The target is S-ribosylhomocysteine lyase from the Terrabacteria group.

Target sequence: MKKEVTVESFELDHTIVKAPYIRLISEEVGPKGDIITNFDIRLIQPNENAMDTAGLHTIEHLLAKLIRQRIDGLIDCSPFGCRTGFHMIMWGKQDSEKIAQVIKSSLEEIAEGITWEDVPGTTIESCGNYKDHSLHSAKEWAKLILSQGISTDAFERKPI

Starting nanobody, numbered sequentially along the chain: QVQLQESGGGLVQPGGSLRLSCSASGSIFRINTMGWYRQALGKQRELVANIRSRGGTFYIDSVKGRFTISRDNAKNMVYLQMNSLKPEDTAVYFCNADATLPGDPDREYFYWGQGTQVTVSS

Backbone model:
Amino acid sequence: MKKEVTVESFELDHTIVKAPYIRLISEEVGPKGDIITNFDIRLIQPNENAMDTAGLHTIEHLLAKLIRQRIDGLIDCSPFGCRTGFHMIMWGKQDSEKIAQVIKSSLEEIAEGITWEDVPGTTIESCGNYKDHSLHSAKEWAKLILSQGISTDAFERKPI
Amino acid sequence: QVQLQESGGGLVQPGGSLRLSCSASGSIFRINTMGWYRQALGKQRELVANIRSRGGTFYIDSVKGRFTISRDNAKNMVYLQMNSLKPEDTAVYFCNADATLPGDPDREYFYWGQGTQVTVSS
């Protein structure tokens, strides 16, 4: 039996996308019928810039909490290795515009309301690199991303 | 287990005011953030306001200057004072709390109330 194997991230032409955006990558159906939806949360224009590790790390920890406060079904939201965004994995079918609103609202709270005490998992016990955090950097990235607008389309800017 | 109980919803004319209350009870180690979310008919649930245990607040733009969130940590209560209400504020309002339990004080869980209807009728 032949298995068809694709790596979706290698099939995207990163030179034609216009960040920041939310992109539906795929909907996967498991052997028992459960649906997993994958999103590309691209915050930084690929090959032009990347988030610093400390800012990215703090945003990762905050998004884990802030997304769960806004929508059910988050499995994980992990940074891309290139530090331009996040891979977001959800239970069930998901609406890209709803996901974009969730990300926008989360970044707005980072920019305006979050304090260091609100950042989860910042101890040597709860974090694998607990010294590599910057709430200041996280807030500055959030402000910049919001000023550019988060598009519901990866190729043609439709900011919300 | 943590239970959230809302009260204070109702029918009000445009320009009117309502005050929502929410109490948290049950087996609680710590309550961090409390907040209010709303869902209008046929729409997605949206954040309205959050308040941190140390008092820091966040409001969405559409309610800034009209709504005030406050909390009483000793009573595990959160309040939403809603002034200058508009028809677009019509929704079911849900209380939310980010809390930890005595058996696992480092793991946060999100709890939701059953909701209270706010209707602003012109």
């Amino acid at each position: 039996m032949k298995k068809e194997v694709t790596v979706e991230s290698f099939e995207l032409d990163h030179t034609i996308v216009k960040a920041p955006y939310i992109r539906l990558i795929s909907e996967e159906v498991g052997p028992k019928g459960d649906i997993i939806t994958n999103f590309d949360i691209r915050l930084i224009q690929p090959n032009e810039n990347a988030m610093d590790t400390a800012g990215l790390h703090t945003i990762e920890h905050l998004l884990a909490k802030l997304i769960r406060q806004r929508i059910d079904g988050l499995i994980d939201c992990s940074p891309f290795g290139c530090r331009t965004g996040f891979h977001m994995i959800m239970w069930g079918k998901q609406d890209s515009e709803k996901i974009a609103q969730v990300i926008k609202s989360s970044l707005e709270e980072i920019a305006e309301g979050i304090t260091w005490e609100d950042v989860p998992g910042t101890t040597i016990e709860s974090c694998g690199n607990y010294k590599d955090h910057s709430l200041h950097s996280a807030k500055e990235w959030a402000k910049l991303i919001l000023s550019q607008g988060i598009s519901t389309d990866a190729f043609e800017r439709k900011p919300i | 287990q943590v239970q959230l109980q809302e009260s204070g919803g109702g029918l009000v004319q445009p320009g009117g005011s309502l005050r929502l209350s929410c109490s948290a009870s049950g087996s609680i180690f710590r309550i961090n953030t409390m907040g209010w979310y709303r869902q209008a008919l046929g729409k997605q649930r949206e954040l309205v306001a959050n308040i941190r245990s140390r008092g820091g607040t966040f409001y969405i733009d559409s309610v800034k200057g009209r709504f005030t969130i406050s909390r009483d940590n000793a009573k595990n209560m959160v309040y939403l004072q809603m002034n200058s209400l508009k028809p677009e504020d019509t929704a079911v309002y849900f209380c939310n709390a980010d809390a930890t339990l005595p058996g696992d004080p480092d793991r946060e869980y999100f709890y939701w109330g059953q909701g209270t209807q706010v209707t602003v009728s012109s």

All structures and outcomes here are computed predictions, not experimental measurements.

The first round mutates the nanobody's Arg54 to Lys in CDR2 and Phe110 to Leu in CDR3. Arg54 forms a salt bridge with target Glu117, while Phe110 rests against target Lys65, Arg68 and Gln69. The pair is expected to enhance affinity greatly and becomes the current lead. Lys54 has no stable contact, and Leu110 keeps Lys65 and Gln69. Binder Thr33 and Arg45 gain hydrogen bonds, so the interface may settle better around the smaller leucine.

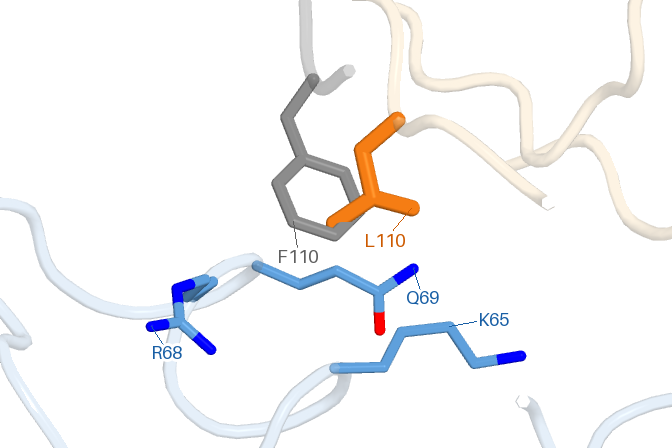
Phe110 to Leu beside Lys65, Arg68 and Gln69, with the old side chain gray, the new one orange and target residues blue. Dashes in these pictures mark polar contacts in a single prediction; a bond that most other predictions lack is treated as absent in the text.

Next, in CDR2, come Asn50 to Arg and Arg52 to Lys. Asn50 hydrogen-bonds to target Glu109; Arg52 bridges to target Glu109 and Asp118 and bonds to the Gly113 backbone. A large reduction in affinity is expected. Arg50 now pairs with both acids, while Lys52 keeps Asp118 and Gly113. Positive charge alone seems insufficient here.

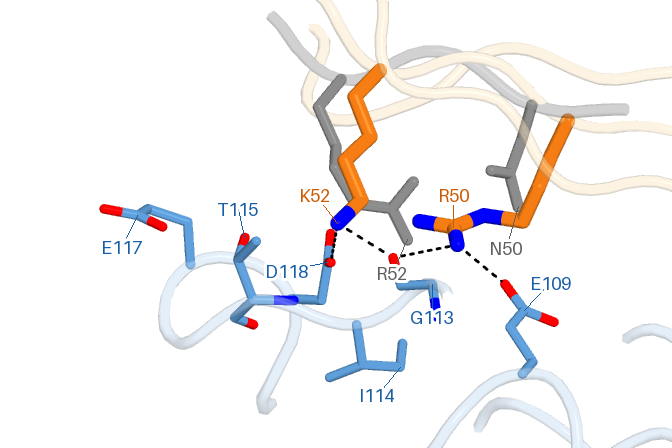
Asn50 to Arg and Arg52 to Lys near target Glu109, Gly113 and Asp118.

Round three takes Arg52 to Tyr and Phe58 to Trp. Besides Arg52's salt bridges, this involves the CDR2 ring that lies across target Glu108, Glu109, Glu112 and Gly113. Affinity is expected to fall sharply. Tyr52 hydrogen-bonds to Glu109 but cannot form salt bridges, a likely cost, and Trp58 covers only Glu109 and Glu112.

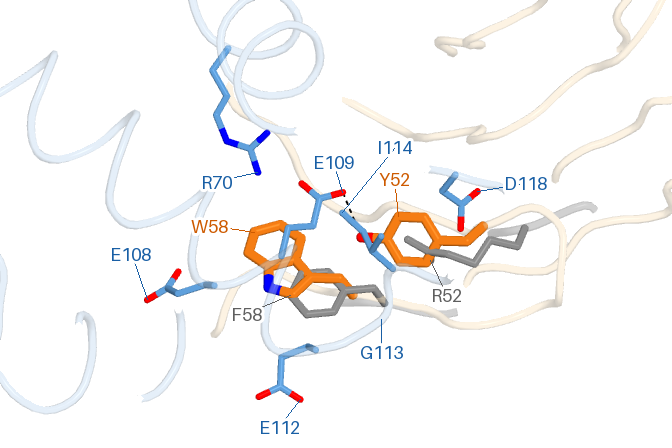
Arg52 to Tyr and Phe58 to Trp near target Glu109, Glu112 and Asp118.

Thr33 to Ala in CDR1 then accompanies Phe58 to Met. The threonine hydrogen-bonds to target Asp118, and the ring covers the patch around Glu109. These mutations are expected to reduce affinity. Ala33 loses the bond, the nanobody shifts, and Met58 lies against target Ser105, Glu108 and Glu109. Both hydroxyl and ring may help hold the pose.

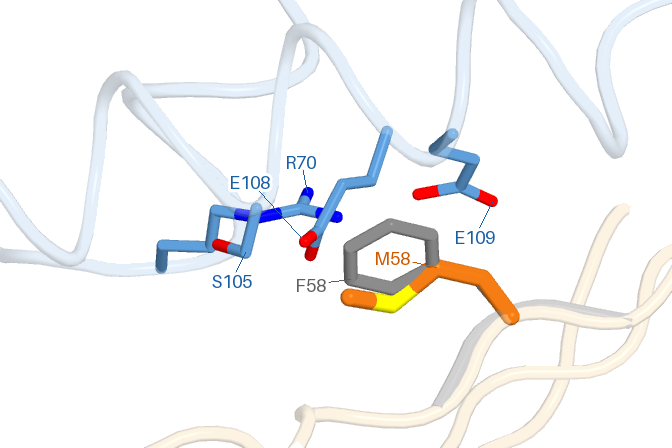
Phe58 to Met near target Ser105, Glu108 and Glu109, with the old binder laid onto the new pose.

Round five pairs Asn50 to Pro with Asp106 to Pro. Asn50 bonds to target Glu109, whereas Asp106, in CDR3, sits near the like charge of target Glu125. The expected result is much lower affinity. Pro106 meets target Ala64, Lys65 and Pro120, but Pro50 only grazes Glu109. Proline cannot donate a hydrogen bond and may also strain the backbone.

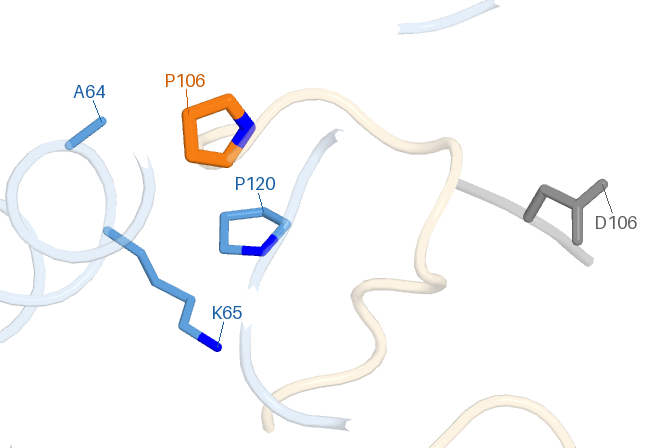
Asp106 to Pro near target Ala64, Lys65 and Pro120, with the old binder laid onto the new pose.

Two CDR3 mutations follow, Asp98 to Tyr and Asp106 to Tyr. Asp98 has a salt bridge to target Lys65, and Asp106 is near Glu125. Together they are expected to reduce affinity greatly. Tyr98 contacts Lys65 and Gln69, and Tyr106 meets target Thr123, but these contacts probably cannot repay the lost charge pair and hydrogen bonds lost elsewhere.

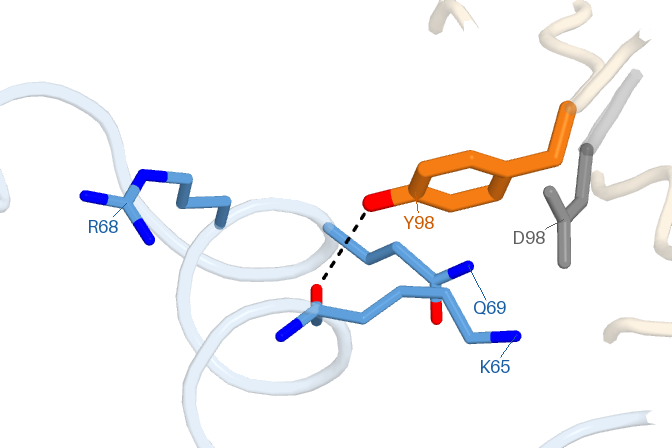
Asp98 to Tyr beside target Lys65, Arg68 and Gln69.

In round seven, Thr33 to Lys and Arg52 to Leu replace two partners of target Asp118. A steep drop in affinity is expected. Lys33 reaches target Gln69 and Glu109, while Leu52 touches only Gly113. Neither engages Asp118, and framework Tyr37 and Arg45 lose hydrogen bonds, suggesting that the disruption spreads.

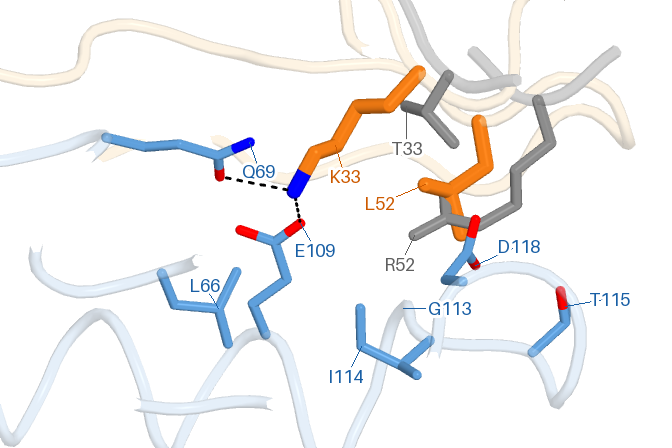
Thr33 to Lys and Arg52 to Leu near target Gln69, Glu109, Gly113 and Asp118.

Asn50 to Gly and Phe58 to Ser next shorten two side chains that meet target Glu109. Affinity is expected to be far lower. No reliable pose emerges, so new contacts cannot be read; losing a hydrogen bond and a broad ring together may leave CDR2 too little support.

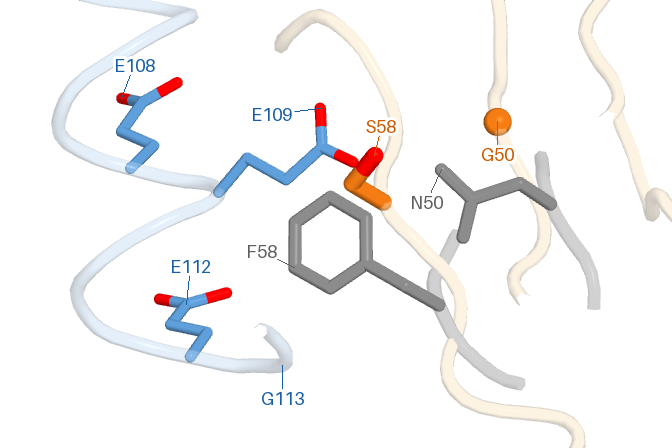
Asn50 to Gly and Phe58 to Ser near target Glu108, Glu109, Glu112 and Gly113.

Round nine tries Asp106 to Asn, near target Glu125, and Leu110 to Val, against target Lys65 and Gln69. This is expected to reduce affinity substantially. Neither new residue keeps a stable contact. Valine is probably too short to reach, and removing the like charge does not compensate.

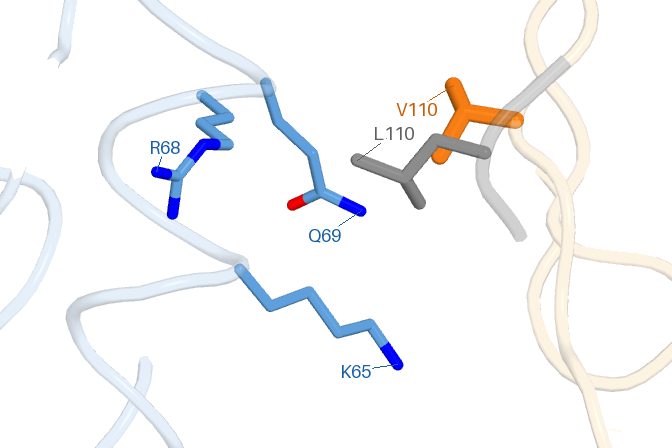
Leu110 to Val beside target Lys65, Arg68 and Gln69.

Round ten combines Asn50 to Lys with Glu108 to Leu. Asn50 bonds to target Glu109, and the nanobody's Glu108, in CDR3, brushes target Lys65, Glu117 and Pro120. The pair is expected to enhance affinity and becomes the current lead. Lys50 bridges Glu109 and Asp118 and bonds to the Gly113 backbone, while Leu108 just grazes Glu117. Arg52 gives up Glu109 but holds Asp118 and Gly113 and now bonds to target Thr115. Lysine beside arginine plausibly fits this acidic patch better than round two's reverse arrangement.

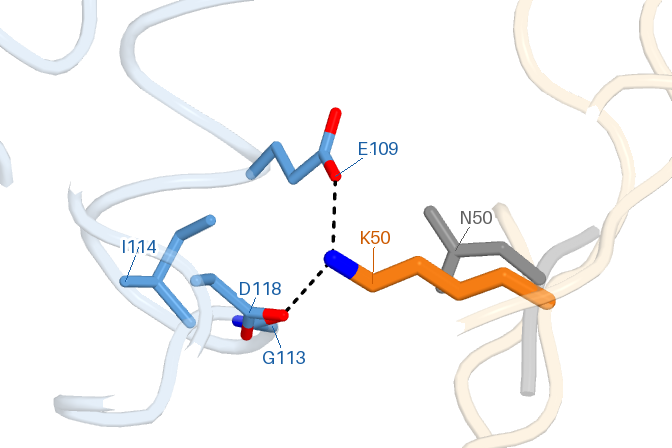
Asn50 to Lys among target Glu109, Gly113 and Asp118.

From this lead come Asn32 to Leu and Phe58 to Tyr. Asn32, in CDR1, skims target Glu117 and Asp118; Phe58 covers Glu109, Glu112 and Gly113. Affinity is expected to stay about the same, and the lead stands. Leu32 finds no stable partner, and Tyr58 keeps the same contacts, suggesting room for a hydroxyl on the ring.

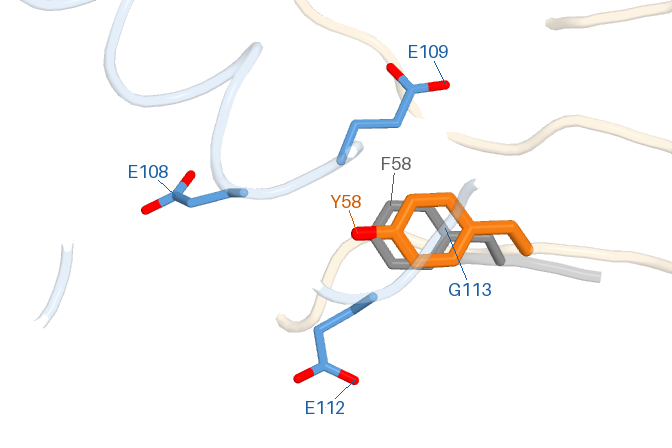
Phe58 to Tyr against target Glu109, Glu112 and Gly113.

Round twelve reverses two charges with Arg52 to Glu and Asp98 to Arg, whose original side chains pair with target Asp118 and Lys65, respectively. A severe reduction in affinity is expected. The pose becomes uncertain, plausibly because each new residue would face its own charge.

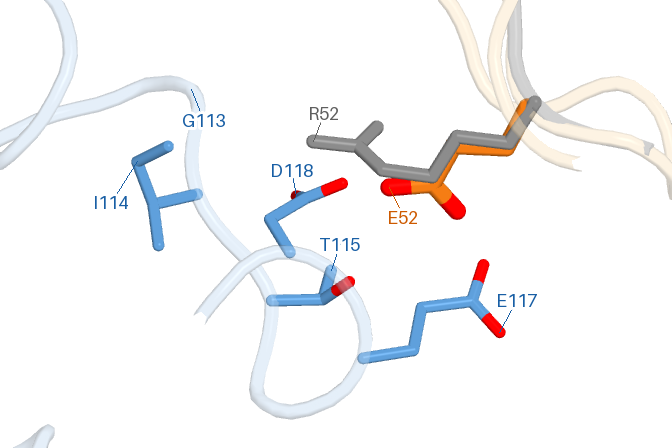
Arg52 to Glu near target Thr115, Glu117 and Asp118, with the variant laid onto the earlier pose.

Next are Arg52 to Lys and Leu110 to Phe. Arg52 holds target Gly113, Thr115 and Asp118, and Leu110 rests on Lys65. These are expected to reduce affinity. Phe110 still meets Lys65, and Lys52 keeps Gly113 and Asp118 but loses Thr115. Arginine's branched tip probably serves more partners than a single amine can.

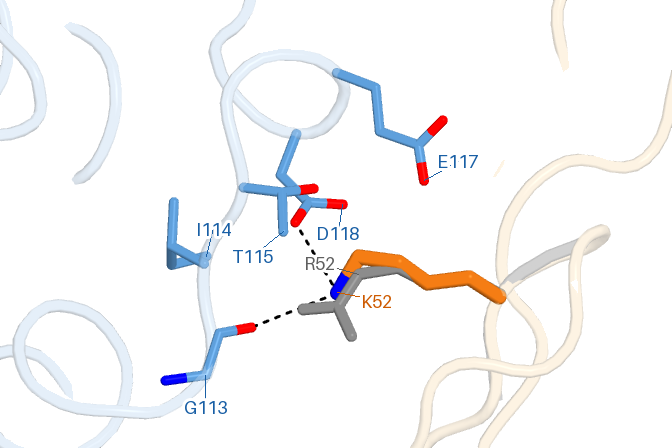
Arg52 to Lys near target Gly113, Thr115 and Asp118.

Round fourteen takes Asp106 to Gln and Leu110 to Trp, where the old residues touch target Thr123 and Lys65, respectively. Much lower affinity is expected. Gln106 makes only slight contact with Thr123, and Trp110 still rests on Lys65. The contacts do not explain so large a loss.

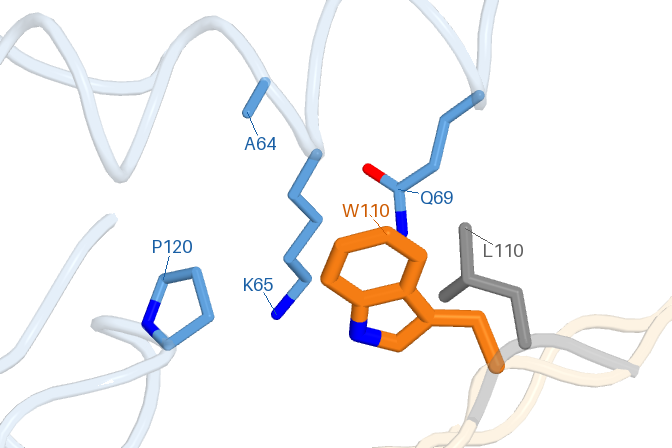
Leu110 to Trp near target Ala64, Lys65, Gln69 and Pro120.

Arg52 to Asn is then paired with Leu108 to Asp. Arg52 holds target Gly113, Thr115 and Asp118, while Leu108 grazes Glu117. The variant is expected to reduce affinity greatly. Asn52 only brushes Thr115 and Glu117, and Asp108 skims the target around Pro120. The short, neutral amide probably cannot replace arginine's network.

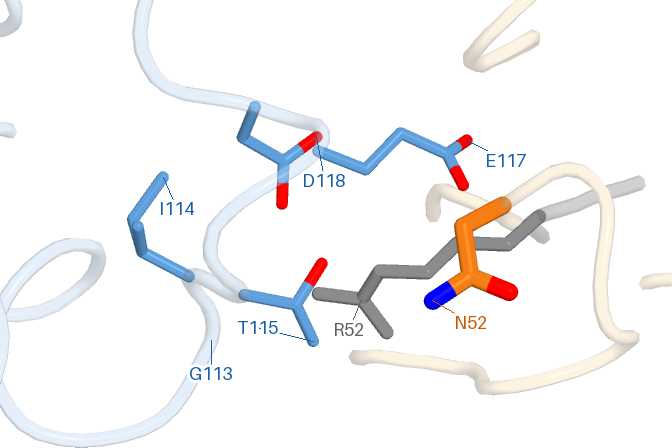
Arg52 to Asn near target Gly113, Thr115, Glu117 and Asp118.

In round sixteen, Asn32 to Lys and Leu108 to Gly alter two residues in light contact with target Glu117. Little change in affinity is expected, so the lead stays. Lys32 also just brushes Glu117, and Gly108 has no stable contact, suggesting that the leucine side chain contributes little.

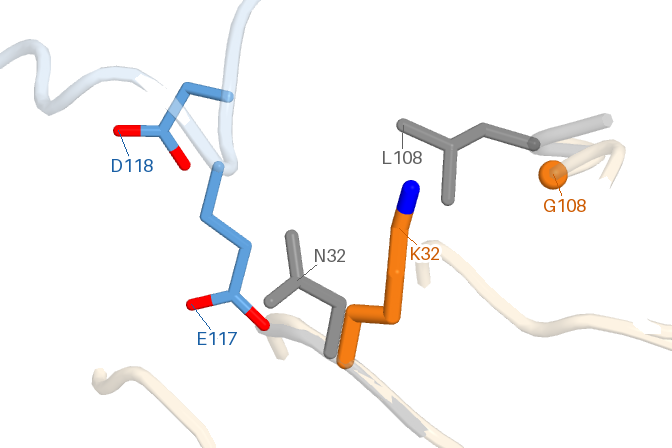
Asn32 to Lys and Leu108 to Gly near target Glu117 and Asp118.

Thr33 to Ser and Arg52 to Val follow. Thr33 now merely skims target Asp118, with which Arg52 forms its salt bridge. Affinity is expected to drop steeply. Ser33 grazes Gln69 and Asp118, while Val52 lies against Asp118 without balancing its charge, a likely penalty.

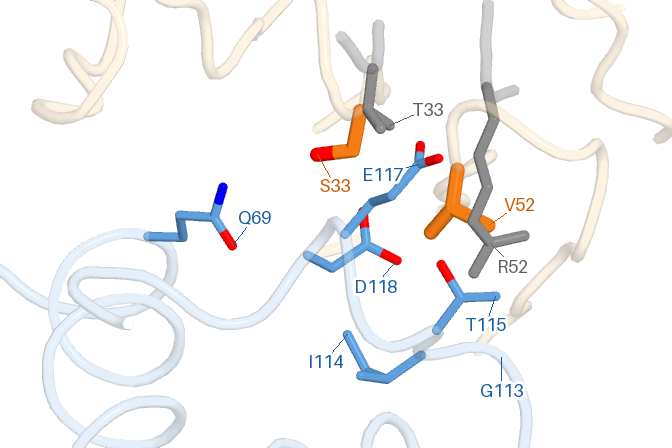
Thr33 to Ser and Arg52 to Val near target Gln69, Thr115 and Asp118.

Round eighteen brings Asn32 to Arg and Asp106 to Gly. Asn32 skims target Glu117 and Asp118; Asp106 touches Thr123 near Glu125. The pair is expected to enhance affinity and becomes the current lead. Arg32 hydrogen-bonds to the Glu117 backbone, and Gly106 lightly meets target Ser126. The new bond or a freer loop may be responsible. Charge removal alone is doubtful, since every other uncharged replacement at 106 appears in a poorer design.

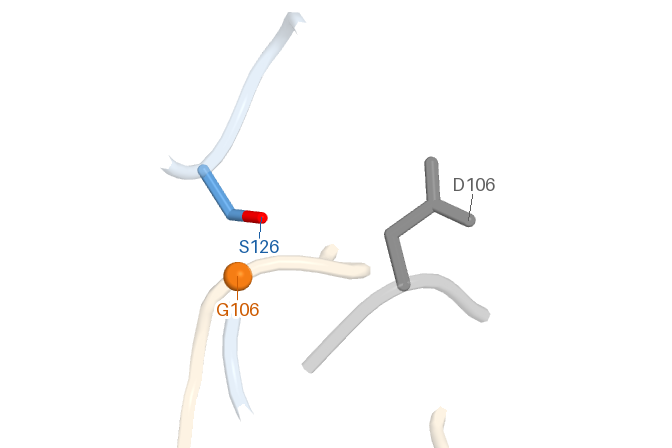
Asp106 to Gly near target Ser126, with the old binder laid onto the new pose.

This lead is the best overall, carrying Arg32, Lys50, Lys54, Gly106, Leu108 and Leu110. Its interface is predicted with confidence, and its expected affinity is far above the starting design's.

Final sequence: QVQLQESGGGLVQPGGSLRLSCSASGSIFRIRTMGWYRQALGKQRELVAKIRSKGGTFYIDSVKGRFTISRDNAKNMVYLQMNSLKPEDTAVYFCNADATLPGDPGRLYLYWGQGTQVTVSS

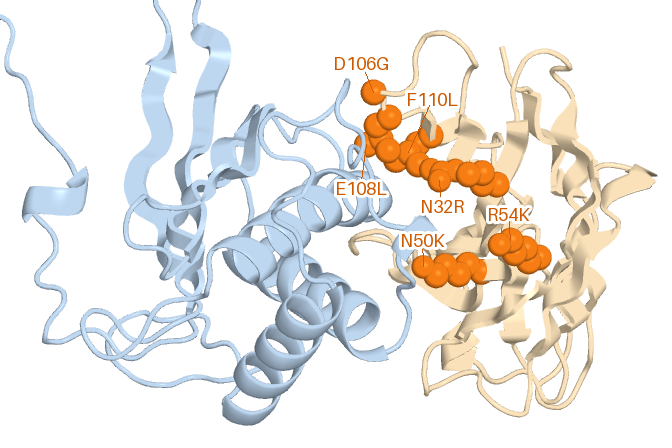
The final complex, with the target pale blue, the binder pale orange and side chains that differ from the start as orange spheres.

Because mutations come in pairs, individual preferences remain inferences. The predictions favor binder Lys50 and Arg52 at the acidic patch of target Glu109 and Asp118, a phenylalanine or tyrosine at 58 across Glu109, Glu112 and Gly113, and Arg32 reaching the Glu117 backbone. At target Lys65 they favor an acidic residue at 98 and a medium-sized leucine at 110, with glycine at 106 in the same loop. Binder Tyr37, Arg45 and Asn96, never mutated, supply polar contacts along target Arg68 to Asp72. The predictions argue against replacing Arg52, Asp98 or Thr33, reversing the paired charges, or making 58 or 110 much larger or smaller.